# Side-chain swaps in a minibinder against a copper A binding domain

The target is a cytochrome oxidase subunit II copper A binding domain-containing protein from unclassified Planctomycetaceae: MKTRKQYFSFNCRLTIVAVFLFVGCTSEPVAPIHQVKIEMIGNDFKWNSRYAGRDGEFNTEDDRLAKQVLHVPLEADIEIVLKSRDYLYTLELPFADKEEIAVPDLAFSLQFKADRLGSFKMPGSQMCGYTHPDLIGTLIIESQEEFSRWLDRNRNGDVAD

The starting binder is a 90-residue helical miniprotein: DHEERIRRALKRKIREYNDRVARIAREKGAGRFEIDREFFDELQREMFEIVDEARAAPDRSDELFDRLGRLLAERAERLRRTGRPIPPPQ

Structure prediction before any mutation:
Amino acid sequence: MKTRKQYFSFNCRLTIVAVFLFVGCTSEPVAPIHQVKIEMIGNDFKWNSRYAGRDGEFNTEDDRLAKQVLHVPLEADIEIVLKSRDYLYTLELPFADKEEIAVPDLAFSLQFKADRLGSFKMPGSQMCGYTHPDLIGTLIIESQEEFSRWLDRNRNGDVAD
Amino acid sequence: DHEERIRRALKRKIREYNDRVARIAREKGAGRFEIDREFFDELQREMFEIVDEARAAPDRSDELFDRLGRLLAERAERLRRTGRPIPPPQ
């Protein structure tokens, strides 16, 4: 739902439409998530990641947190914003045949469609070209329901790994 | 557009550096080198001085990335002499 989409409250011009399609679907238990934005920060040879909130902004109080294991829902458009607090890191995503770098003071993005279920490697390294265990990531593409459950378990910023 | 050119050039130079380091490690029978934080701290400062200059001077970007390439090649070769190799896992 997009449209104009936006949010429920601005639909007042569609009241008659609301008689036939009111925004009652906004009370559905789980609305599908079709856009996910994640910030993935390299520091001390580890990844720390957080999911953007509804406004697309990162806020440490309410953001879901992860380390190198990312969960995303099937059919979503994914953006991973890569940053670093110390060194230059690389992240490979063979699933989408892409790679990107995490660089201090810059922000670069990986963008892809989560178009099939599964667990996929995200090899990472520091700029020496070799693998560190804490930089080897995993992308888990799961159903909308499974993703919603994962979000609920990680609500308070605790990382489940 | 200039930030995108910086990103692409930096990615290419880092891939070339990583490929060279991997070749050096293989020649020594190693999977990787031990982390030497002092070496990487110094290399990163030198690299980002060049990158920052390239961001500030678009008309000199090609020259500055050629300089970055030479810096990275020299530092990869320094690992050949001074790097402490770690054998591949078995």

The target site combines strand residues, including Glu99, Glu100, Ile101 and Phe108, with loops at 86–88, 103–106 and 127–130. All structures and changes in binding here come from computation, not experiment. Each design is made from the best one so far, the incumbent, and compared with it.

## Arg7Lys/Ile35Val

Binder Arg7, in helix 1, rests against target Phe108, while Ile35, in a loop, contacts target Phe45, Tyr130 and His132. What happens when both are shortened?

Prediction: Binding is greatly improved, and both swaps carry forward. Lys7 keeps Phe108 and hydrogen-bonds to the backbone of target Ala107, while Val35 retains only Tyr130. The new bond may help, but neither swap can be credited alone.

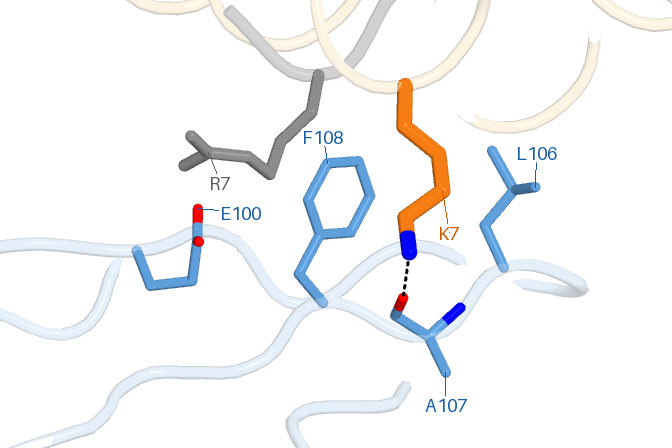
Arg7Lys, with the old side chain gray, the new one orange, and target Glu100, Leu106, Ala107 and Phe108 blue. Only one of the repeated predictions is pictured each time, with dashes for its possible hydrogen bonds; only those that persist from model to model count as bonds in the text.

## Val35Ile/Leu72Ile

Binder Val35 touches target Tyr130, and Leu72, in helix 3, grazes target Met127. How does isoleucine fare at both positions?

Prediction: Binding is reduced, so the incumbent stays. Ile35 still meets Tyr130, but Ile72 makes no lasting target contact, and binder Arg55 loses target Leu106. Either swap could be responsible.

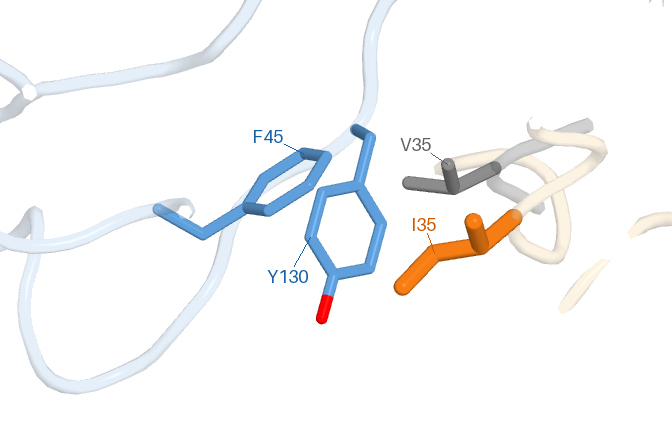
Val35Ile, shown with target Phe45 and Tyr130.

## Lys7Asp

Binder Lys7 contacts target Phe108 and the Ala107 backbone. What does reversing its charge do?

Prediction: The swap greatly diminishes binding and is dropped. Asp7 keeps Phe108 but loses the hydrogen bond, and binder Leu10 and Arg55 lose target Val103 and Leu106, respectively. A short acid probably suits this spot poorly, with target Glu100 nearby.

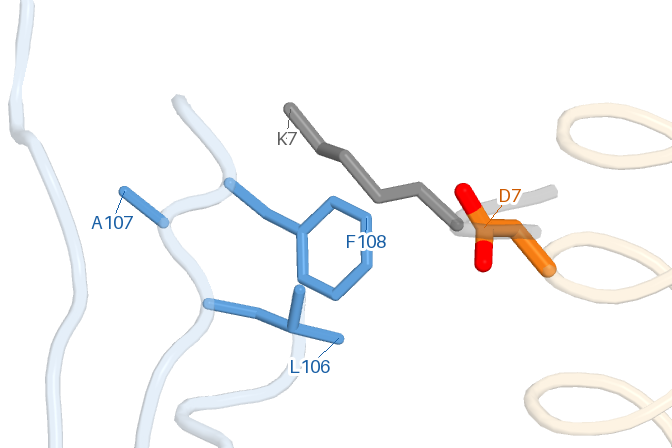
Lys7Asp, shown with target Leu106, Ala107 and Phe108.

## Phe33Tyr

Binder loop residue Phe33 only brushes target Cys128 and Tyr130. Does adding a hydroxyl matter?

Prediction: Binding is essentially unchanged, and Phe33 stays. Tyr33 has no consistent target contact, suggesting that this position is peripheral.

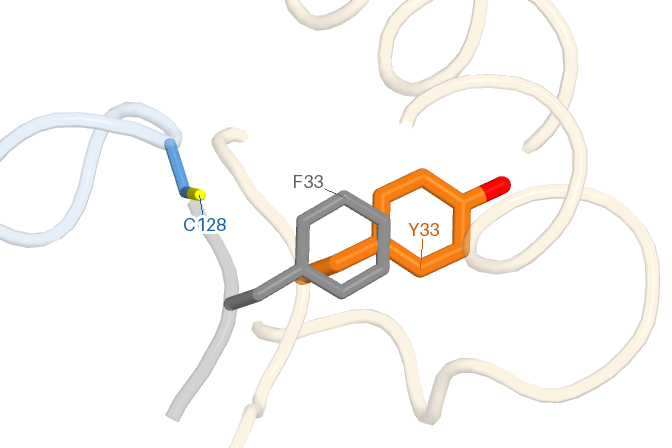
Phe33Tyr, shown with target Cys128.

## Ile14Lys

Binder Ile14, in helix 1, lies against target Leu88 and Met127. What follows when this hydrophobic residue becomes charged?

Prediction: Binding is improved, making this design the incumbent. Lys14 keeps Leu88 and forms a salt bridge with target Glu99, which binder Arg15 gives up. Binder Lys7 trades its backbone bond for a salt bridge with target Glu100. Lysine may fit because its carbon chain covers Leu88 while its tip reaches polar surroundings.

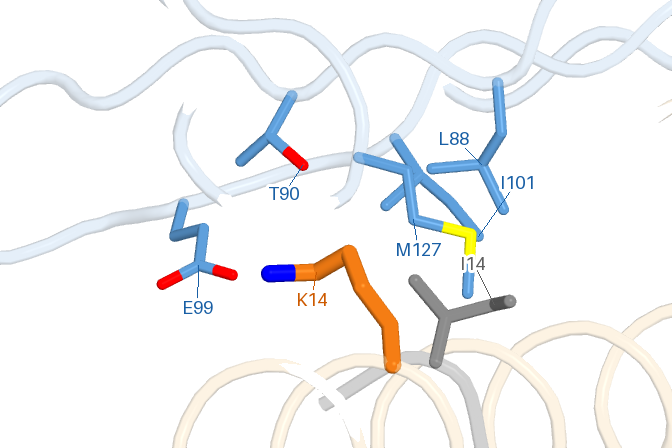
Ile14Lys, shown with target Leu88, Thr90, Glu99, Ile101 and Met127.

## Gln44Met

Binder Gln44, in helix 2, touches target Tyr87 and hydrogen-bonds to the Leu88 backbone. How does a nonpolar side chain of similar length compare?

Prediction: Binding stays about level, so Gln44 is retained. Met44 lacks the hydrogen bond but contacts target Tyr87 and Met127, and the added packing may offset the loss.

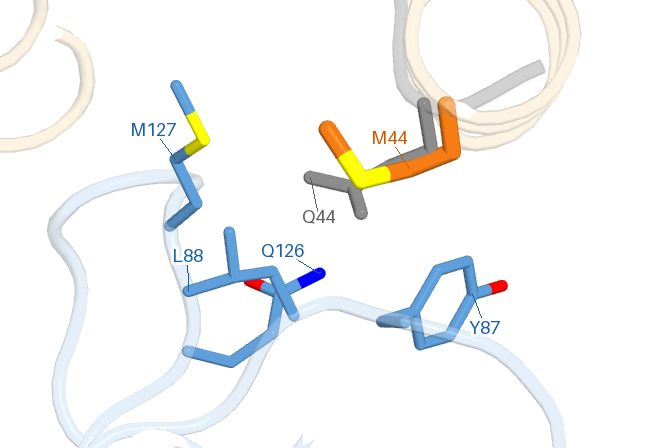
Gln44Met, shown with target Tyr87, Leu88, Gln126 and Met127.

## Lys14Glu

Binder Lys14 contacts target Leu88 and pairs with Glu99. What is the effect of the opposite charge?

Prediction: Binding is about the same, and the incumbent stands. Glu14 keeps Leu88 and hydrogen-bonds to target Thr90. Positive charge thus seems dispensable here: lysine and glutamate both offer a carbon stem with a polar tip, which may be what matters.

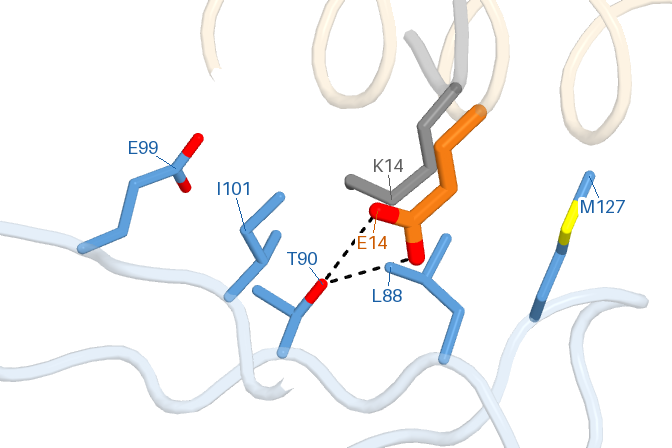
Lys14Glu, shown with target Leu88, Thr90, Glu99, Ile101 and Met127.

## Lys7Arg

Binder Lys7 now lies against target Ile101 and Phe108 and forms a salt bridge with Glu100. What does restoring arginine do?

Prediction: Binding is effectively unchanged, so Lys7 remains. Arg7 loses Ile101 but preserves Phe108 and the salt bridge. Given the aspartate result, a long, positive side chain appears more important than the choice between these two.

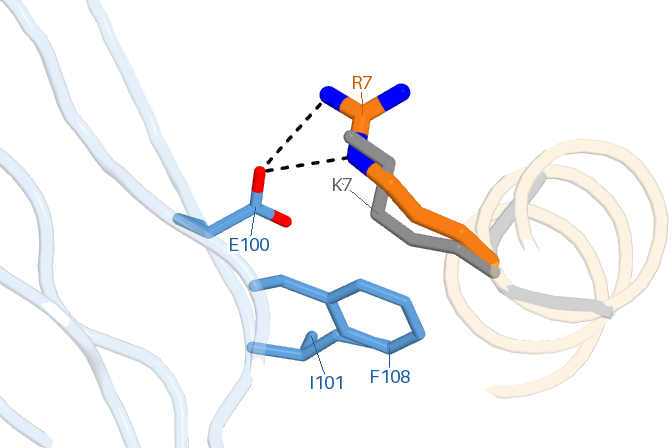
Lys7Arg, shown with target Glu100, Ile101 and Phe108.

## Leu10Phe

Binder Leu10, in helix 1, sits among target Leu88, Ile101 and Val103. How does this hydrophobic patch respond to an aromatic ring?

Prediction: Binding is sharply reduced, and Leu10 stays. Phe10 contacts Leu88 and Ile101 but not Val103, while binder Glu3, Lys7 and Phe48 also lose contacts. The rigid ring probably fits poorly and disturbs its neighbors.

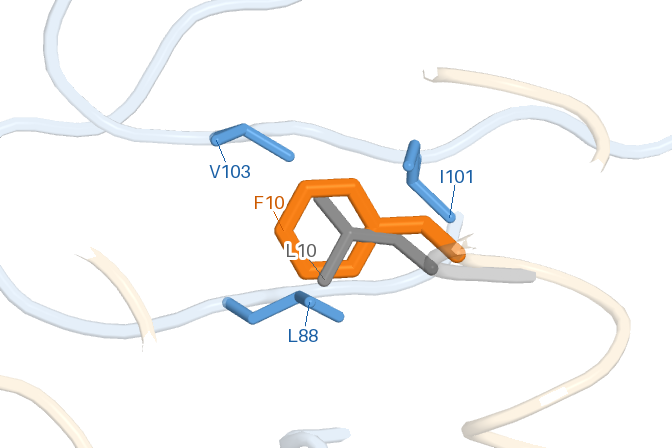
Leu10Phe, shown with target Leu88, Ile101 and Val103.

## Phe48Met

Binder Phe48, in helix 2, contacts target Tyr87, Leu88, Val103 and Pro104. What happens when a flexible chain replaces its ring?

Prediction: The swap boosts binding and joins the incumbent. Met48 exchanges Val103 for target Asp86 and keeps the others. Binder Lys14 moves from target Leu88 to Thr90 and Cys128, and binder Arg37 gains target Tyr130. Methionine's flexibility may let the helices settle better against the loops.

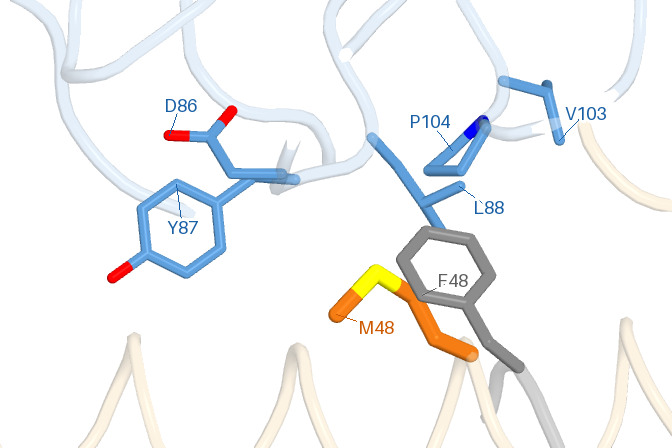
Phe48Met, shown with target Asp86, Tyr87, Leu88, Val103 and Pro104.

## Leu43Arg

Binder Leu43, in helix 2, makes only glancing contact with target Cys128. How does a long, charged residue fare here?

Prediction: Binding is reduced, and the swap is discarded. Arg43 finds no stable target partner, and binder Phe40, Gln44 and Met47 lose contacts with target Cys128, Leu88 and Met127, respectively. Leucine may help hold these neighbors in place.

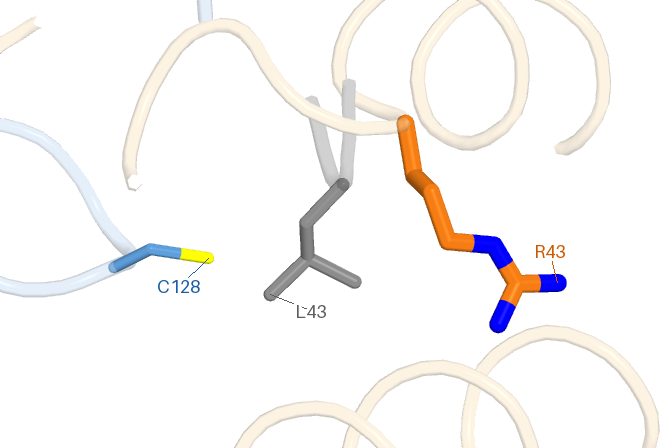
Leu43Arg, shown with target Cys128.

## Leu43Phe

Binder Leu43 again starts just within reach of target Cys128. What about a larger residue that stays hydrophobic?

Prediction: Binding falls steeply, leaving the incumbent in place. Phe43 does press against Cys128, but binder Lys14 loses that residue, and binder Gln44 loses target Gln126 and its bond to the Met127 backbone. Although other contacts appear, both replacements suggest little room for extra bulk.

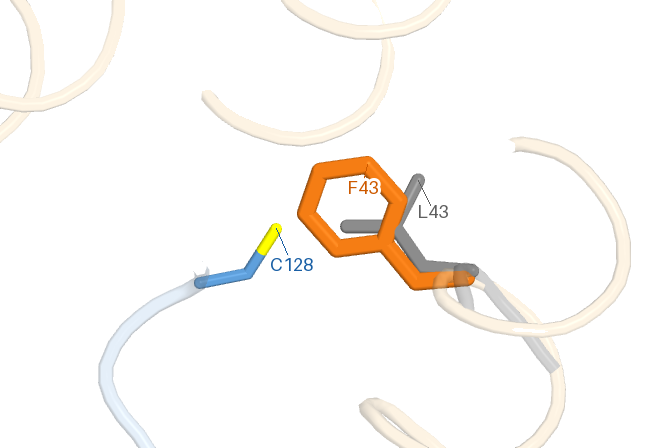
Leu43Phe, shown with target Cys128.

## Leu72Phe

Binder Leu72 now rests against target Cys128. What does a ring at this helix 3 position do?

Prediction: It diminishes binding, so Leu72 is kept. Phe72 meets target Met127 instead. Binder Lys14 swaps its Glu99 salt bridge for a hydrogen bond to target Thr90, and binder Arg37 and Phe40 lose target Tyr130 and Gly129, respectively. The ring may unsettle the fit around this loop.

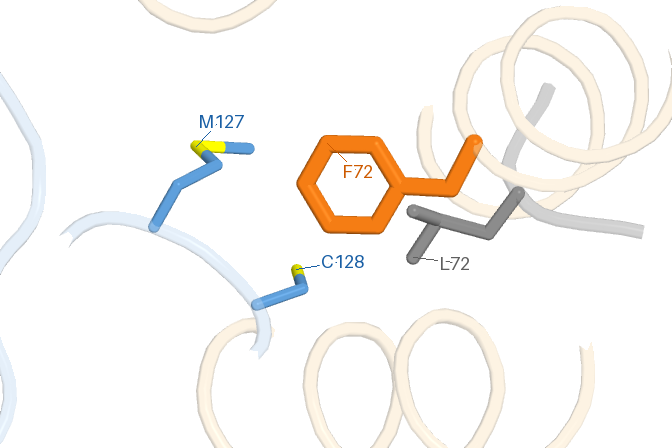
Leu72Phe, shown with target Met127 and Cys128.

## Ile6Tyr

Binder Ile6, in helix 1, skims target Leu106. How does the longer tyrosine compare?

Prediction: Binding is reduced, and Ile6 remains. Tyr6 reaches target Phe108, but the binder shifts: its Glu3 moves from Leu106 to Phe108, and its Lys14 trades target Thr90 and Glu99 for Leu88. Accommodating the ring seems to cost more than it gains.

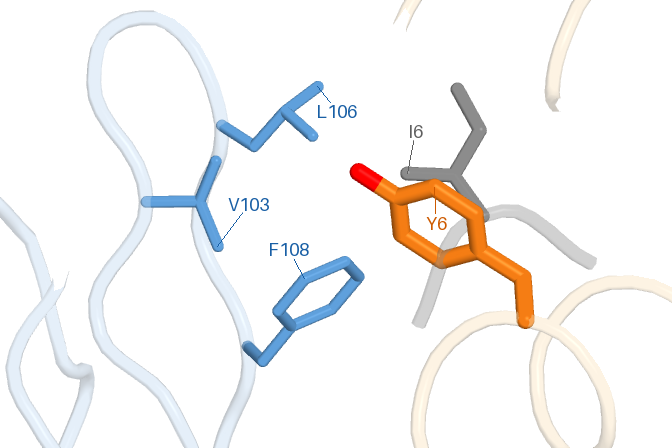
Ile6Tyr, shown with target Val103, Leu106 and Phe108.

## Leu10Ala

Binder Leu10 now contacts target Ile101. What follows from trimming it to a methyl group?

Prediction: Binding is greatly reduced, and the incumbent holds. No reliable bound arrangement emerges, so contacts cannot explain the result. Together with the phenylalanine swap, it suggests that this position needs a side chain of about leucine's size.

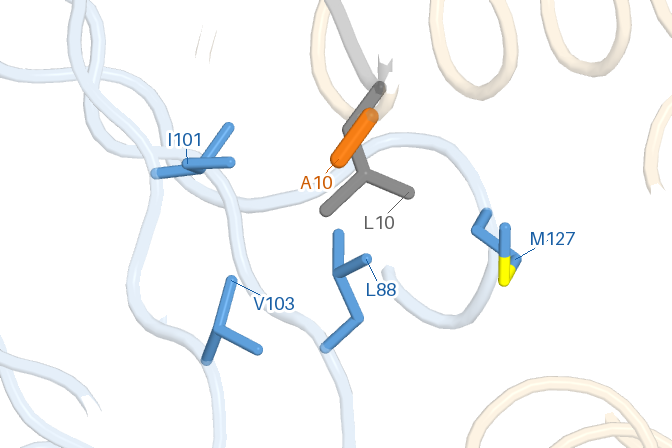
Leu10Ala, shown with target Leu88, Ile101, Val103 and Met127.

## What the target favors

The best design overall carries Arg7Lys/Ile14Lys/Ile35Val/Phe48Met: DHEERIKRALKRKKREYNDRVARIAREKGAGRFEVDREFFDELQREMMEIVDEARAAPDRSDELFDRLGRLLAERAERLRRTGRPIPPPQ

Its interface is modelled with confidence, and its predicted binding is much improved over the start.

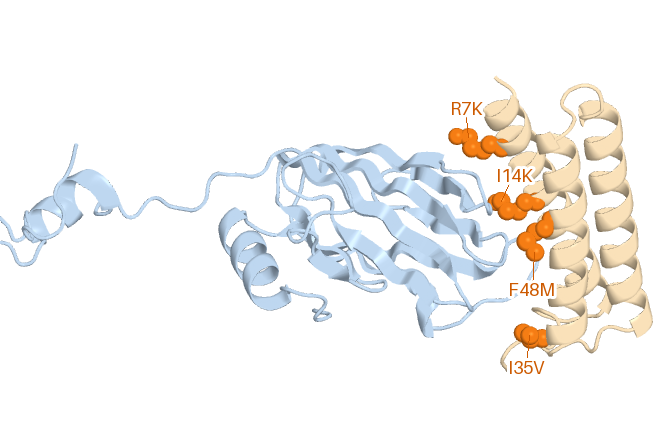
The final complex, with the target pale blue, the binder pale orange, and side chains that differ from the start as orange spheres.

On binder helix 1, the predictions favor lysine or arginine at 7, near target Glu100 and Phe108, and leucine at 10, against target Ile101. Binder Lys11 also pairs with Glu100, though it is never varied. Position 14 prefers a long side chain with a polar tip, of either charge.

On helix 2, they favor methionine over phenylalanine at 48, against target residues 86–88 and Pro104, and accept glutamine or methionine at 44. Binder Val35, Arg37, Phe40, Asp41, Met47 and Leu72 meet the target's 126–130 stretch, although valine's benefit is never isolated.

The predictions argue against aspartate at binder position 7, alanine or phenylalanine at 10, and arginine at 43. They also disfavor the aromatic replacements at 6, 43 and 72, where a new contact comes with the loss of established ones.